An exposed edge of a β-sheet poses a particular chemical problem. Its backbone offers hydrogen bonds that almost any strand could satisfy, so a binder must recognize it through side chains, here among a mixture of greasy and charged neighbors. The target is NADPH-dependent 7-cyano-7-deazaguanine reductase from Deltaproteobacteria, possibly one domain of it, and the design is an 82-residue minibinder. All structures and binding outcomes here are computational estimates, and none has been measured.

Target sequence: MANDLPEKHGTKLIAEAKLEPIEFKYQDPPSLIYFTCPEGTSLCPRSGFPDFWTAHIWYVPQKYLVELKSLKIYINKFRNESHYHEELAHLILRDLVEVLRPHYLKIVMDYTRRGNIQTDVIVERFEPSYQGPRAPEWKVRYDFR

Starting binder: GRTLEIELTRDEERNIAIVDETQTERLGPNEIEIAKIRVVIDLSEFPPDVSSETLLETARERALANGQGSIFYADSIRVIIH

Predicted starting complex, target first:
């Protein structure tokens, strides 16, 4: 009858990987915050092989910033999940909006070129009547050798 | 709504076809998704007189195999062949 403290490592950390907000004290003037998560990976639903990507994230916080260590852990959990390219972009958008409730959020999923295919997925969301700063237009990289 | 724009360009010097697909979906008054996919096709894989329709179908099949989600419907589709 062993009913208690299991030895846990990766499984518990993955199950508890959650985005964490930090109270933001400098709300005026609005700030456009930009960061990148350059070592993203997830599984292709059709082939099972890994996709590699950089997430570019711009947001204008309202009450909360995202705590960056929690964001790193959150991004790493996708390595074990199967997602179509468009699906993953929306999932990350939804999760960030739920935790941060920002005035503005834009995400570009910049998928590493594979098999002569370049894919960028851009999702952008803003409050009604939003008039503050916005991310620059995303330029698709067309460098085919 | 959802729109789909597909553009085919042949580069005879490099013997390739470039197919660019842009999917735009407005998910609500304040939320938009844009997916941009470029497929480069080596024309040596095909007869010299391969049709544009065959190249477009090939590009779509390869994008789906690469992990692009399917588009089941669009409110508008525009195809541009250069």
């Amino acid at each position: 009858m062993a009913n208690d403290l299991p030895e846990k490592h990766g499984t518990k950390l993955i199950a508890e990987a959650k985005l964490e907000p930090i109270e933001f004290k400098y709300q005026d003037p609005p700030s456009l915050i930009y960061f990148t998560c350059p070592e993203g990976t997830s599984l292709c639903p059709r082939s099972g092989f890994p996709d590699f990507w950089t997430a570019h994230i711009w947001y204008v916080p309202q009450k909360y910033l995202v705590e960056l260590k929690s964001l790193k852990i959150y991004i790493n959990k996708f390595r074990n999940e199967s997602h179509y390219h468009e699906e993953l972009a929306h999932l990350i958008l939804r999760d960030l909006v739920e935790v941060l409730r920002p005035h503005y959020l834009k995400i570009v999923m910049d998928y590493t070129r594979r098999g002569n295919i370049q894919t960028d997925v851009i999702v952008e969301r803003f409050e009604p009547s939003y008039q503050g700063p916005r991310a620059p237009e995303w330029k698709v990289r067309y460098d085919f050798r | 709504g959802r729109t789909l724009e597909i553009e085919l360009t042949r580069d005879e010097e490099r013997n390739i076809a470039i197919v660019d697909e842009t999917q735009t979906e407005r998910l609500g008054p304040n939320e938009i998704e844009i997916a941009k996919i470029r497929v480069v096709i080596d024309l040596s894989e095909f007869p010299p007189d391969v049709s544009s329709e065959t190249l477009l179908e090939t590009a779509r099949e390869r994008a789906l195999a690469n992990g692009q989600g399917s588009i089941f419907y669009a409110d508008s589709i525009r195809v541009i062949i250069h």

The binder's third strand pairs with the target's backbone from Asn116 to Glu124, while its helical region approaches the target's Arg46, His85, Glu86 and Arg114. Each variant is built on the running best and compared with it, beginning with the starting design.

What does S70A do in the binder's second helix? Predicted binding is about the same, and the mutation is not kept. Ser70 only grazes the target's Arg46, and alanine has no lasting contact, so the hydroxyl seems to contribute little in this design.

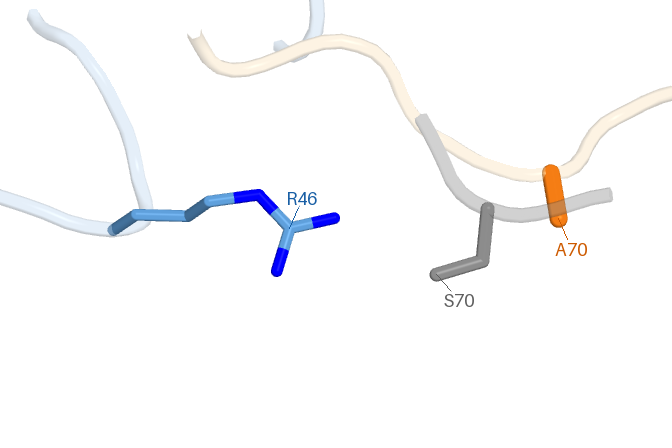
S70A near the target's Arg46, with the old side chain in gray, the new one in orange and target residues in blue. The close-ups each come from a single predicted structure, whose polar contacts are dashed; the discussion ignores those that don't recur across predictions.

How does the binder fare with N30Q in a loop and K36R in the third strand? This variant is predicted to bind more weakly and is dropped. Asn30 and Lys36 make backbone hydrogen bonds with the target's Phe126 and Asp120, respectively, and Lys36 also rests against the target's Val140. Both mutations look conservative, yet the variant cannot be placed reliably on the target, leaving the cause unclear.

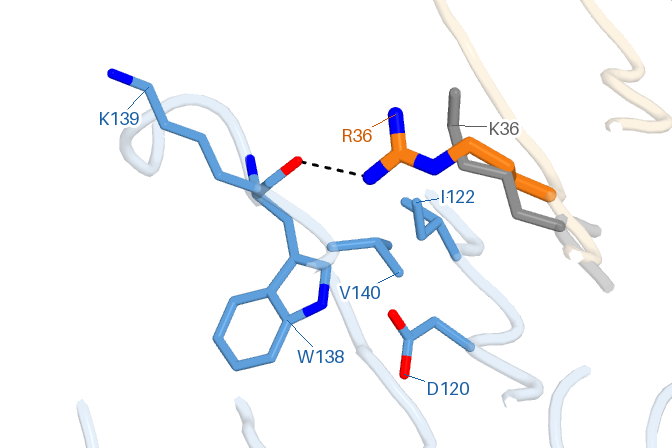
K36R with the target's Asp120, Ile122 and Val140.

What happens when G67R puts a long, positive side chain in the loop between the binder's helices? The prediction hardly changes, so glycine stays. Arg67 forms a salt bridge with the target's Glu86, but the glycine's backbone bond with the target's His85 disappears, as do backbone bonds from the binder's Leu64 and Asn66 to the target's Arg46 and Arg114. The gain and losses may cancel.

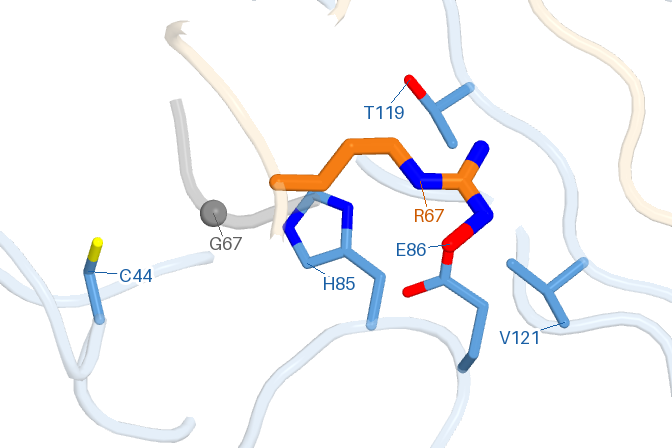
G67R with the target's His85 and Glu86.

And an arginine in the third strand, through I32R? Binding is predicted to be similar, and the running best stands. Arg32 preserves the backbone bond with the target's Glu124 and adds side-chain contact and a salt bridge to it. Charges pay a price for leaving water, which may explain why the pairing brings no clear benefit.

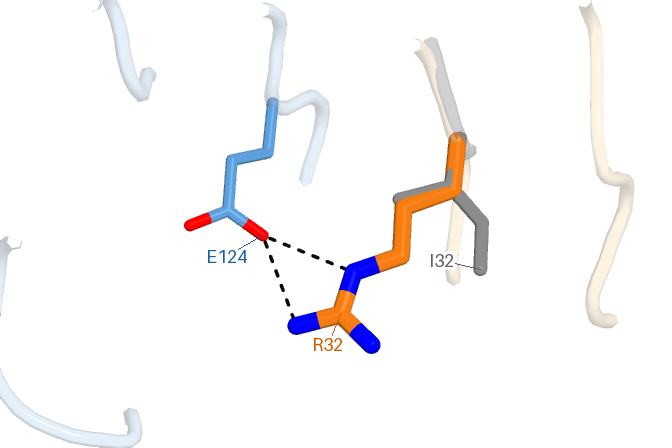
I32R beside the target's Glu124.

What comes of combining N30G, I32V and E33L where the loop enters the third strand? The variant is predicted to bind more tightly and becomes the running best. Gly30 and Val32 keep their backbone bonds with the target's Phe126 and Glu124, although glycine gives up the asparagine's contact with the target's Phe126 and Pro128 rings. Glu33 lay against the target's Val123, whereas Leu33 also reaches Val121 and Glu86 there. Covering valines with leucine instead of a charged residue is a plausible benefit, but the three mutations share the credit.

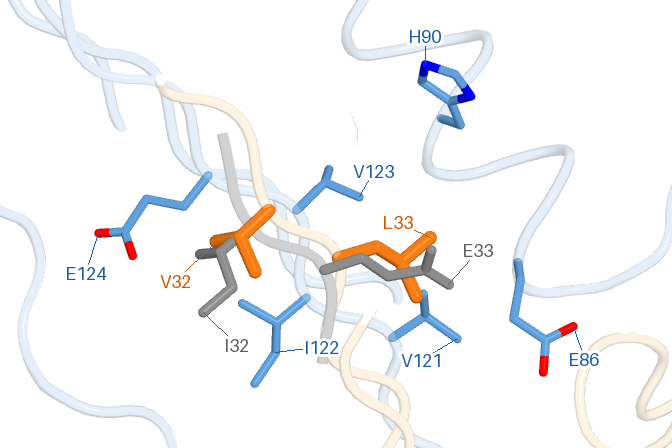
E33L and I32V with the target's Glu86, Val121, Val123 and Glu124.

How about E31Q in the third strand with S70H in the second helix? Together they are predicted to weaken binding, and both are discarded. In the running best, Glu31 has a salt bridge with the target's Arg94, and Ser70 now hydrogen-bonds to the target's Glu86. Neutral Gln31 still leans on the target's Leu93 and Arg125 but loses the bridge. His70 finds no stable partner, and the binder's Leu33 also parts from Glu86. Either mutation could be responsible.

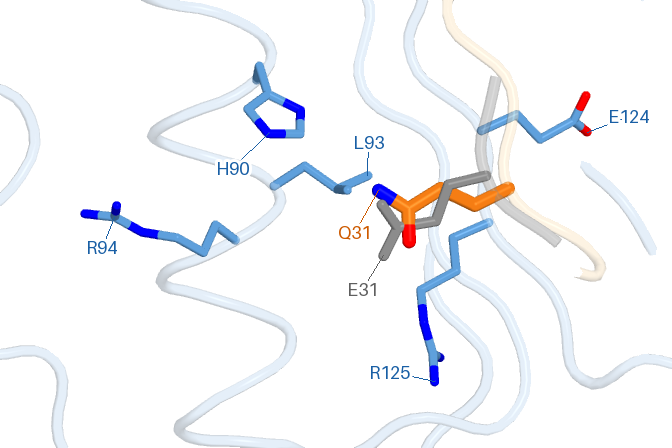
E31Q with the target's Leu93, Arg94 and Arg125.

What follows from A35G in the third strand and L64T in the first helix? Weaker binding is predicted, so neither is kept. Both positions touch the target only lightly, before and after, yet the whole binder shifts. New contacts appear, but the binder's Gly30 loses its backbone bond with the target's Phe126, and its Ile16 and Leu27 leave the target's Phe144 and His90. Glycine tends to destabilize strands and threonine is a poor helix former, so the mutations may disturb the binder's own shape.

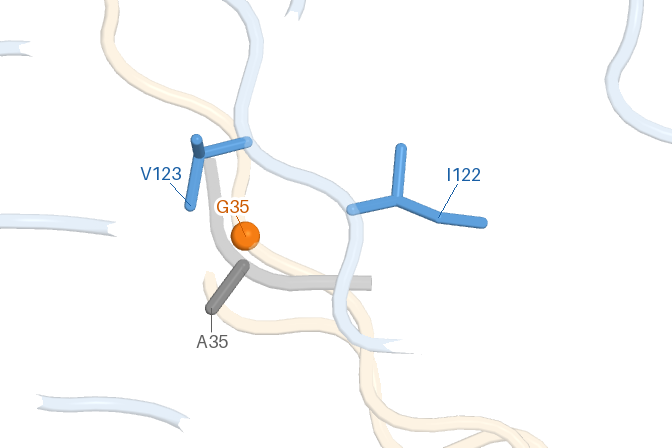
A35G near the target's Ile122 and Val123, with the old binder laid onto the new pose.

Does G30H in the binder's loop change anything? Predicted binding stays about level, and glycine remains. His30 retains the backbone bond with the target's Phe126 and nestles against both Phe126 and Pro128, much as the original asparagine did. Side-chain contact with these rings appears to be optional.

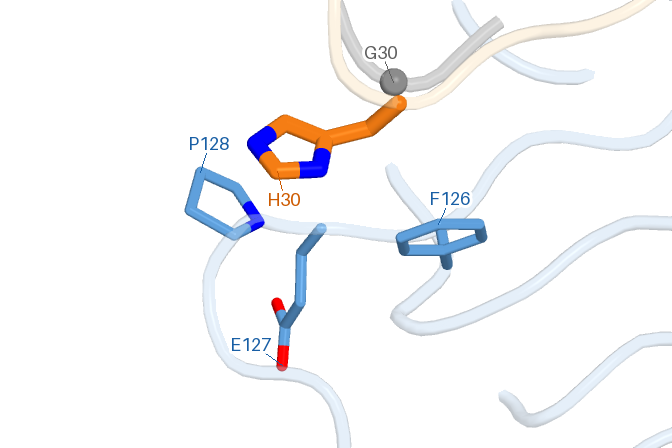
G30H with the target's Phe126 and Pro128.

What about L27I in the binder's second strand? It makes no clear difference to the prediction and is set aside. Leucine and isoleucine both lie against the target's His90, which seems to accept either branching pattern.

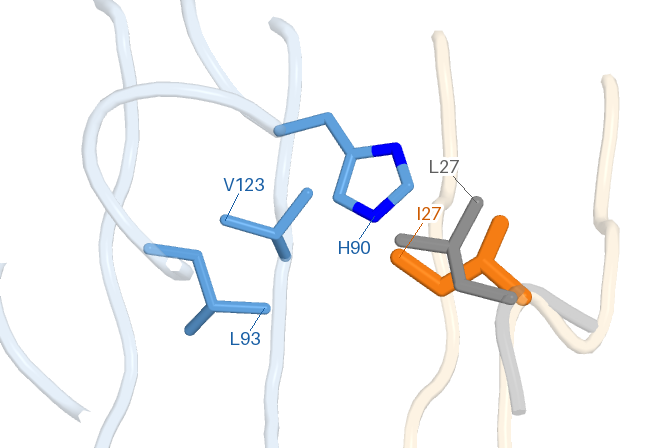
L27I with the target's His90, Leu93 and Val123.

What do A35K and K36I do side by side in the third strand? The pair is predicted to bind more tightly, giving a new running best. Ala35 had little reach, but Lys35 stretches along the target's Thr119 and Val121 and forms a salt bridge with its Glu86. Ile36 keeps the backbone bond with the target's Asp120 and the contact with its Val140, now using a nonpolar side chain that favors strands. These features may outweigh the losses elsewhere, including the binder's Gly69 backbone bond to Glu86, though neither mutation is tested alone.

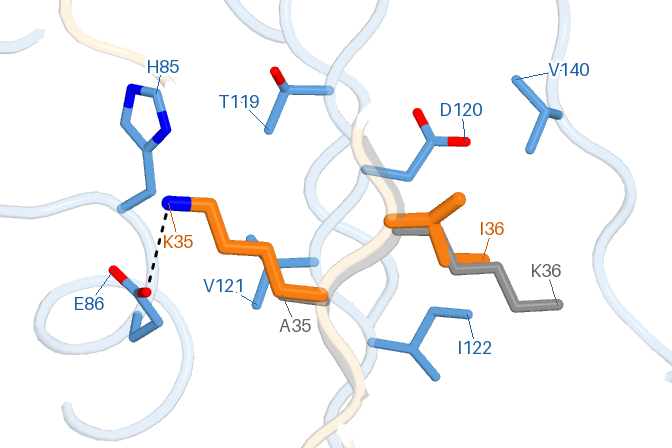
K36I and A35K with the target's Glu86, Thr119, Asp120, Val121 and Val140.

Where does E31D in the third strand, together with Q68M in the second helix, leave the binder? It is predicted to bind more weakly, and both mutations are rejected. Glu31 at this stage hydrogen-bonds to the target's His90 and touches its Leu93 and Arg125. The shorter Asp31 gains a salt bridge with Arg125 but reaches neither of the others. Met68 keeps contact with the target's Ile117 and adds its Arg114, yet cannot replace the glutamine's hydrogen bond to the target's Thr119. Lost reach or lost hydrogen bonding could explain the result.

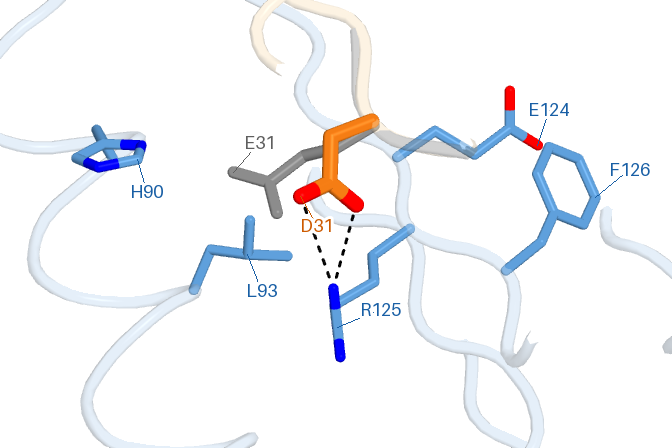
E31D with the target's His90, Leu93 and Arg125.

How do G30D in the loop and I34L in the third strand perform? The prediction is for weaker binding, so the running best is unchanged. Asp30 keeps the backbone bond with the target's Phe126 and adds contact with its Pro128. Leu34, like isoleucine, both touches the target's Ile122 and bonds to its backbone. These contacts do not explain the decline.

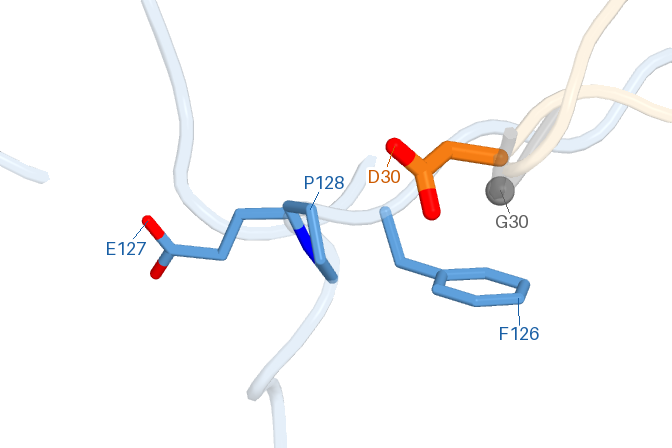
G30D with the target's Phe126 and Pro128.

What is the effect of I37P within the third strand? This variant is expected to bind more weakly and goes no further. Both side chains merely brush the target around Gln118 and Thr119. Some contacts return elsewhere, but the binder's Leu33 and Arg38 lose the target's Val121 and Val140, respectively. Proline lacks an amide hydrogen and restricts the backbone, so it probably distorts the pairing strand.

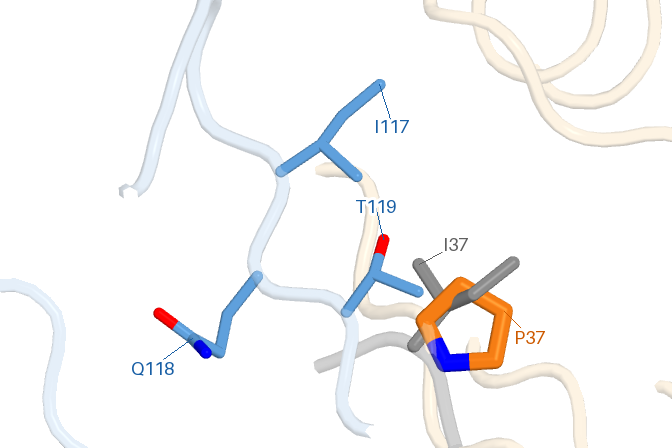
I37P with the target's Ile117, Gln118 and Thr119.

What if L33H in the third strand accompanies F72Q in the second helix? Predicted binding is essentially unchanged, and neither is adopted. His33 keeps the target's Val123 and trades its Glu86 and Val121 for His90, which the binder's Leu27 no longer touches. Position 72 has no persistent target contact with either residue. Leucine at 33 thus seems replaceable, at least in this combination.

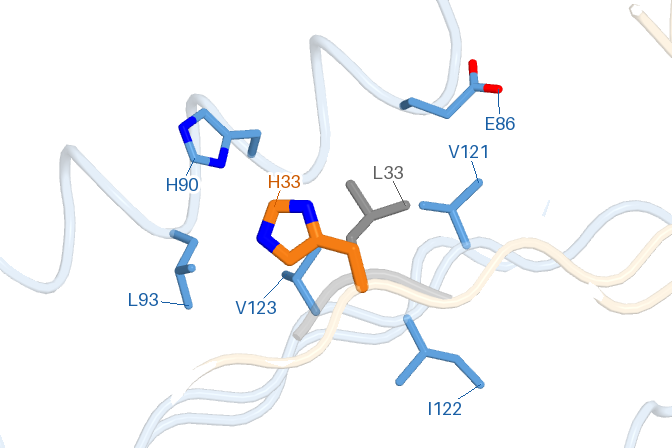
L33H with the target's Glu86, His90, Val121 and Val123.

How does N66D in the binder's first helix turn out? Tighter binding is predicted, and this variant takes over as the running best. Asn66 rests against the target's Arg114 and Ile117. Asp66, nearly the same shape, stays beside Ile117 and makes a salt bridge and a backbone hydrogen bond to Arg114, while the binder's Val40 loses touch with the target's Tyr142. The mutation is tested alone, and matching the arginine's charge without adding bulk is the likely reason for the gain.

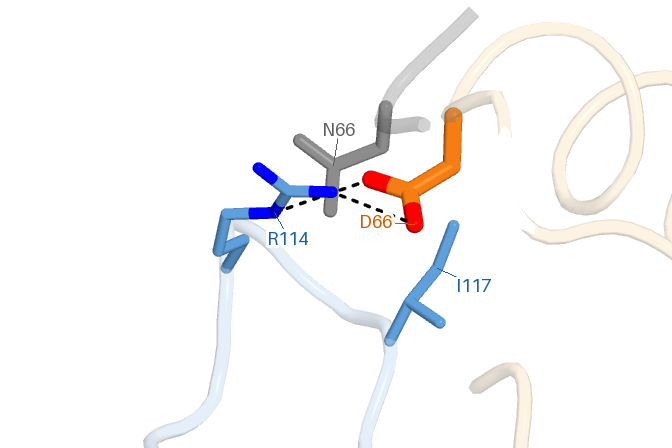
N66D with the target's Arg114 and Ile117.

What results from E21H in the second strand and A63V in the first helix? The variant is predicted to bind far more tightly and becomes the running best. Position 21 has no sustained target contact before or after, and Val63, like alanine, only skims the target's Ile117. The binder's Lys35 and Val39 even lose contact with the target's Thr119 and Ile117. The contacts do not account for this large gain, which might arise within the binder's own fold.

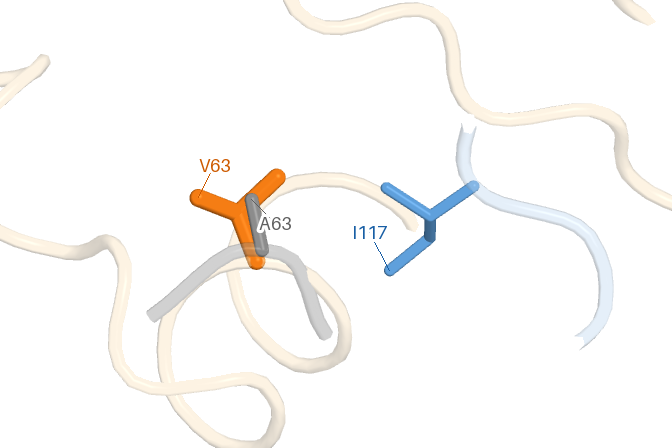
A63V near the target's Ile117.

The best design overall carries E21H, N30G, I32V, E33L, A35K, K36I, A63V and N66D. It is predicted to bind far more tightly than the starting binder, and its interface is modelled with confidence.

Final binder: GRTLEIELTRDEERNIAIVDHTQTERLGPGEVLIKIIRVVIDLSEFPPDVSSETLLETARERVLADGQGSIFYADSIRVIIH

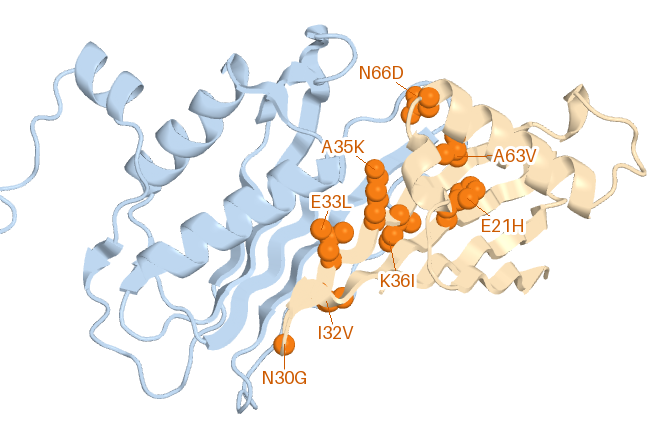
The final complex, with the target in pale blue, the binder in pale orange and side chains that differ from the start as orange spheres.

The predictions favor, as a foundation, a regular binder strand whose positions 30, 32, 34, 36, 38 and 40 pair with the backbone of the target's Phe126, Glu124, Ile122, Asp120, Gln118 and Asn116. Nonpolar binder side chains suit the surfaces alongside: Ile34 on Ile122, Ile36 on Val140, Leu33 on Val121 and Val123, and Ile16 and Val40 on Phe144.

Among polar residues, the best single-mutation evidence supports the binder's Asp66 facing the target's Arg114. Combined variants also favor the binder's Lys35 beside the target's Glu86, its long Glu31 reaching His90, and its Gln68 bonding to Thr119. The binder's His21 and Val63 are worth keeping together, though their role is unexplained.

The predictions argue against proline in the pairing strand and, less directly, against glycine in its middle or a shorter or neutral residue at binder position 31. Extra contact is not enough in itself, since arginine at binder position 32 or 67 and histidine at 30 all add side-chain interactions without improving predicted binding.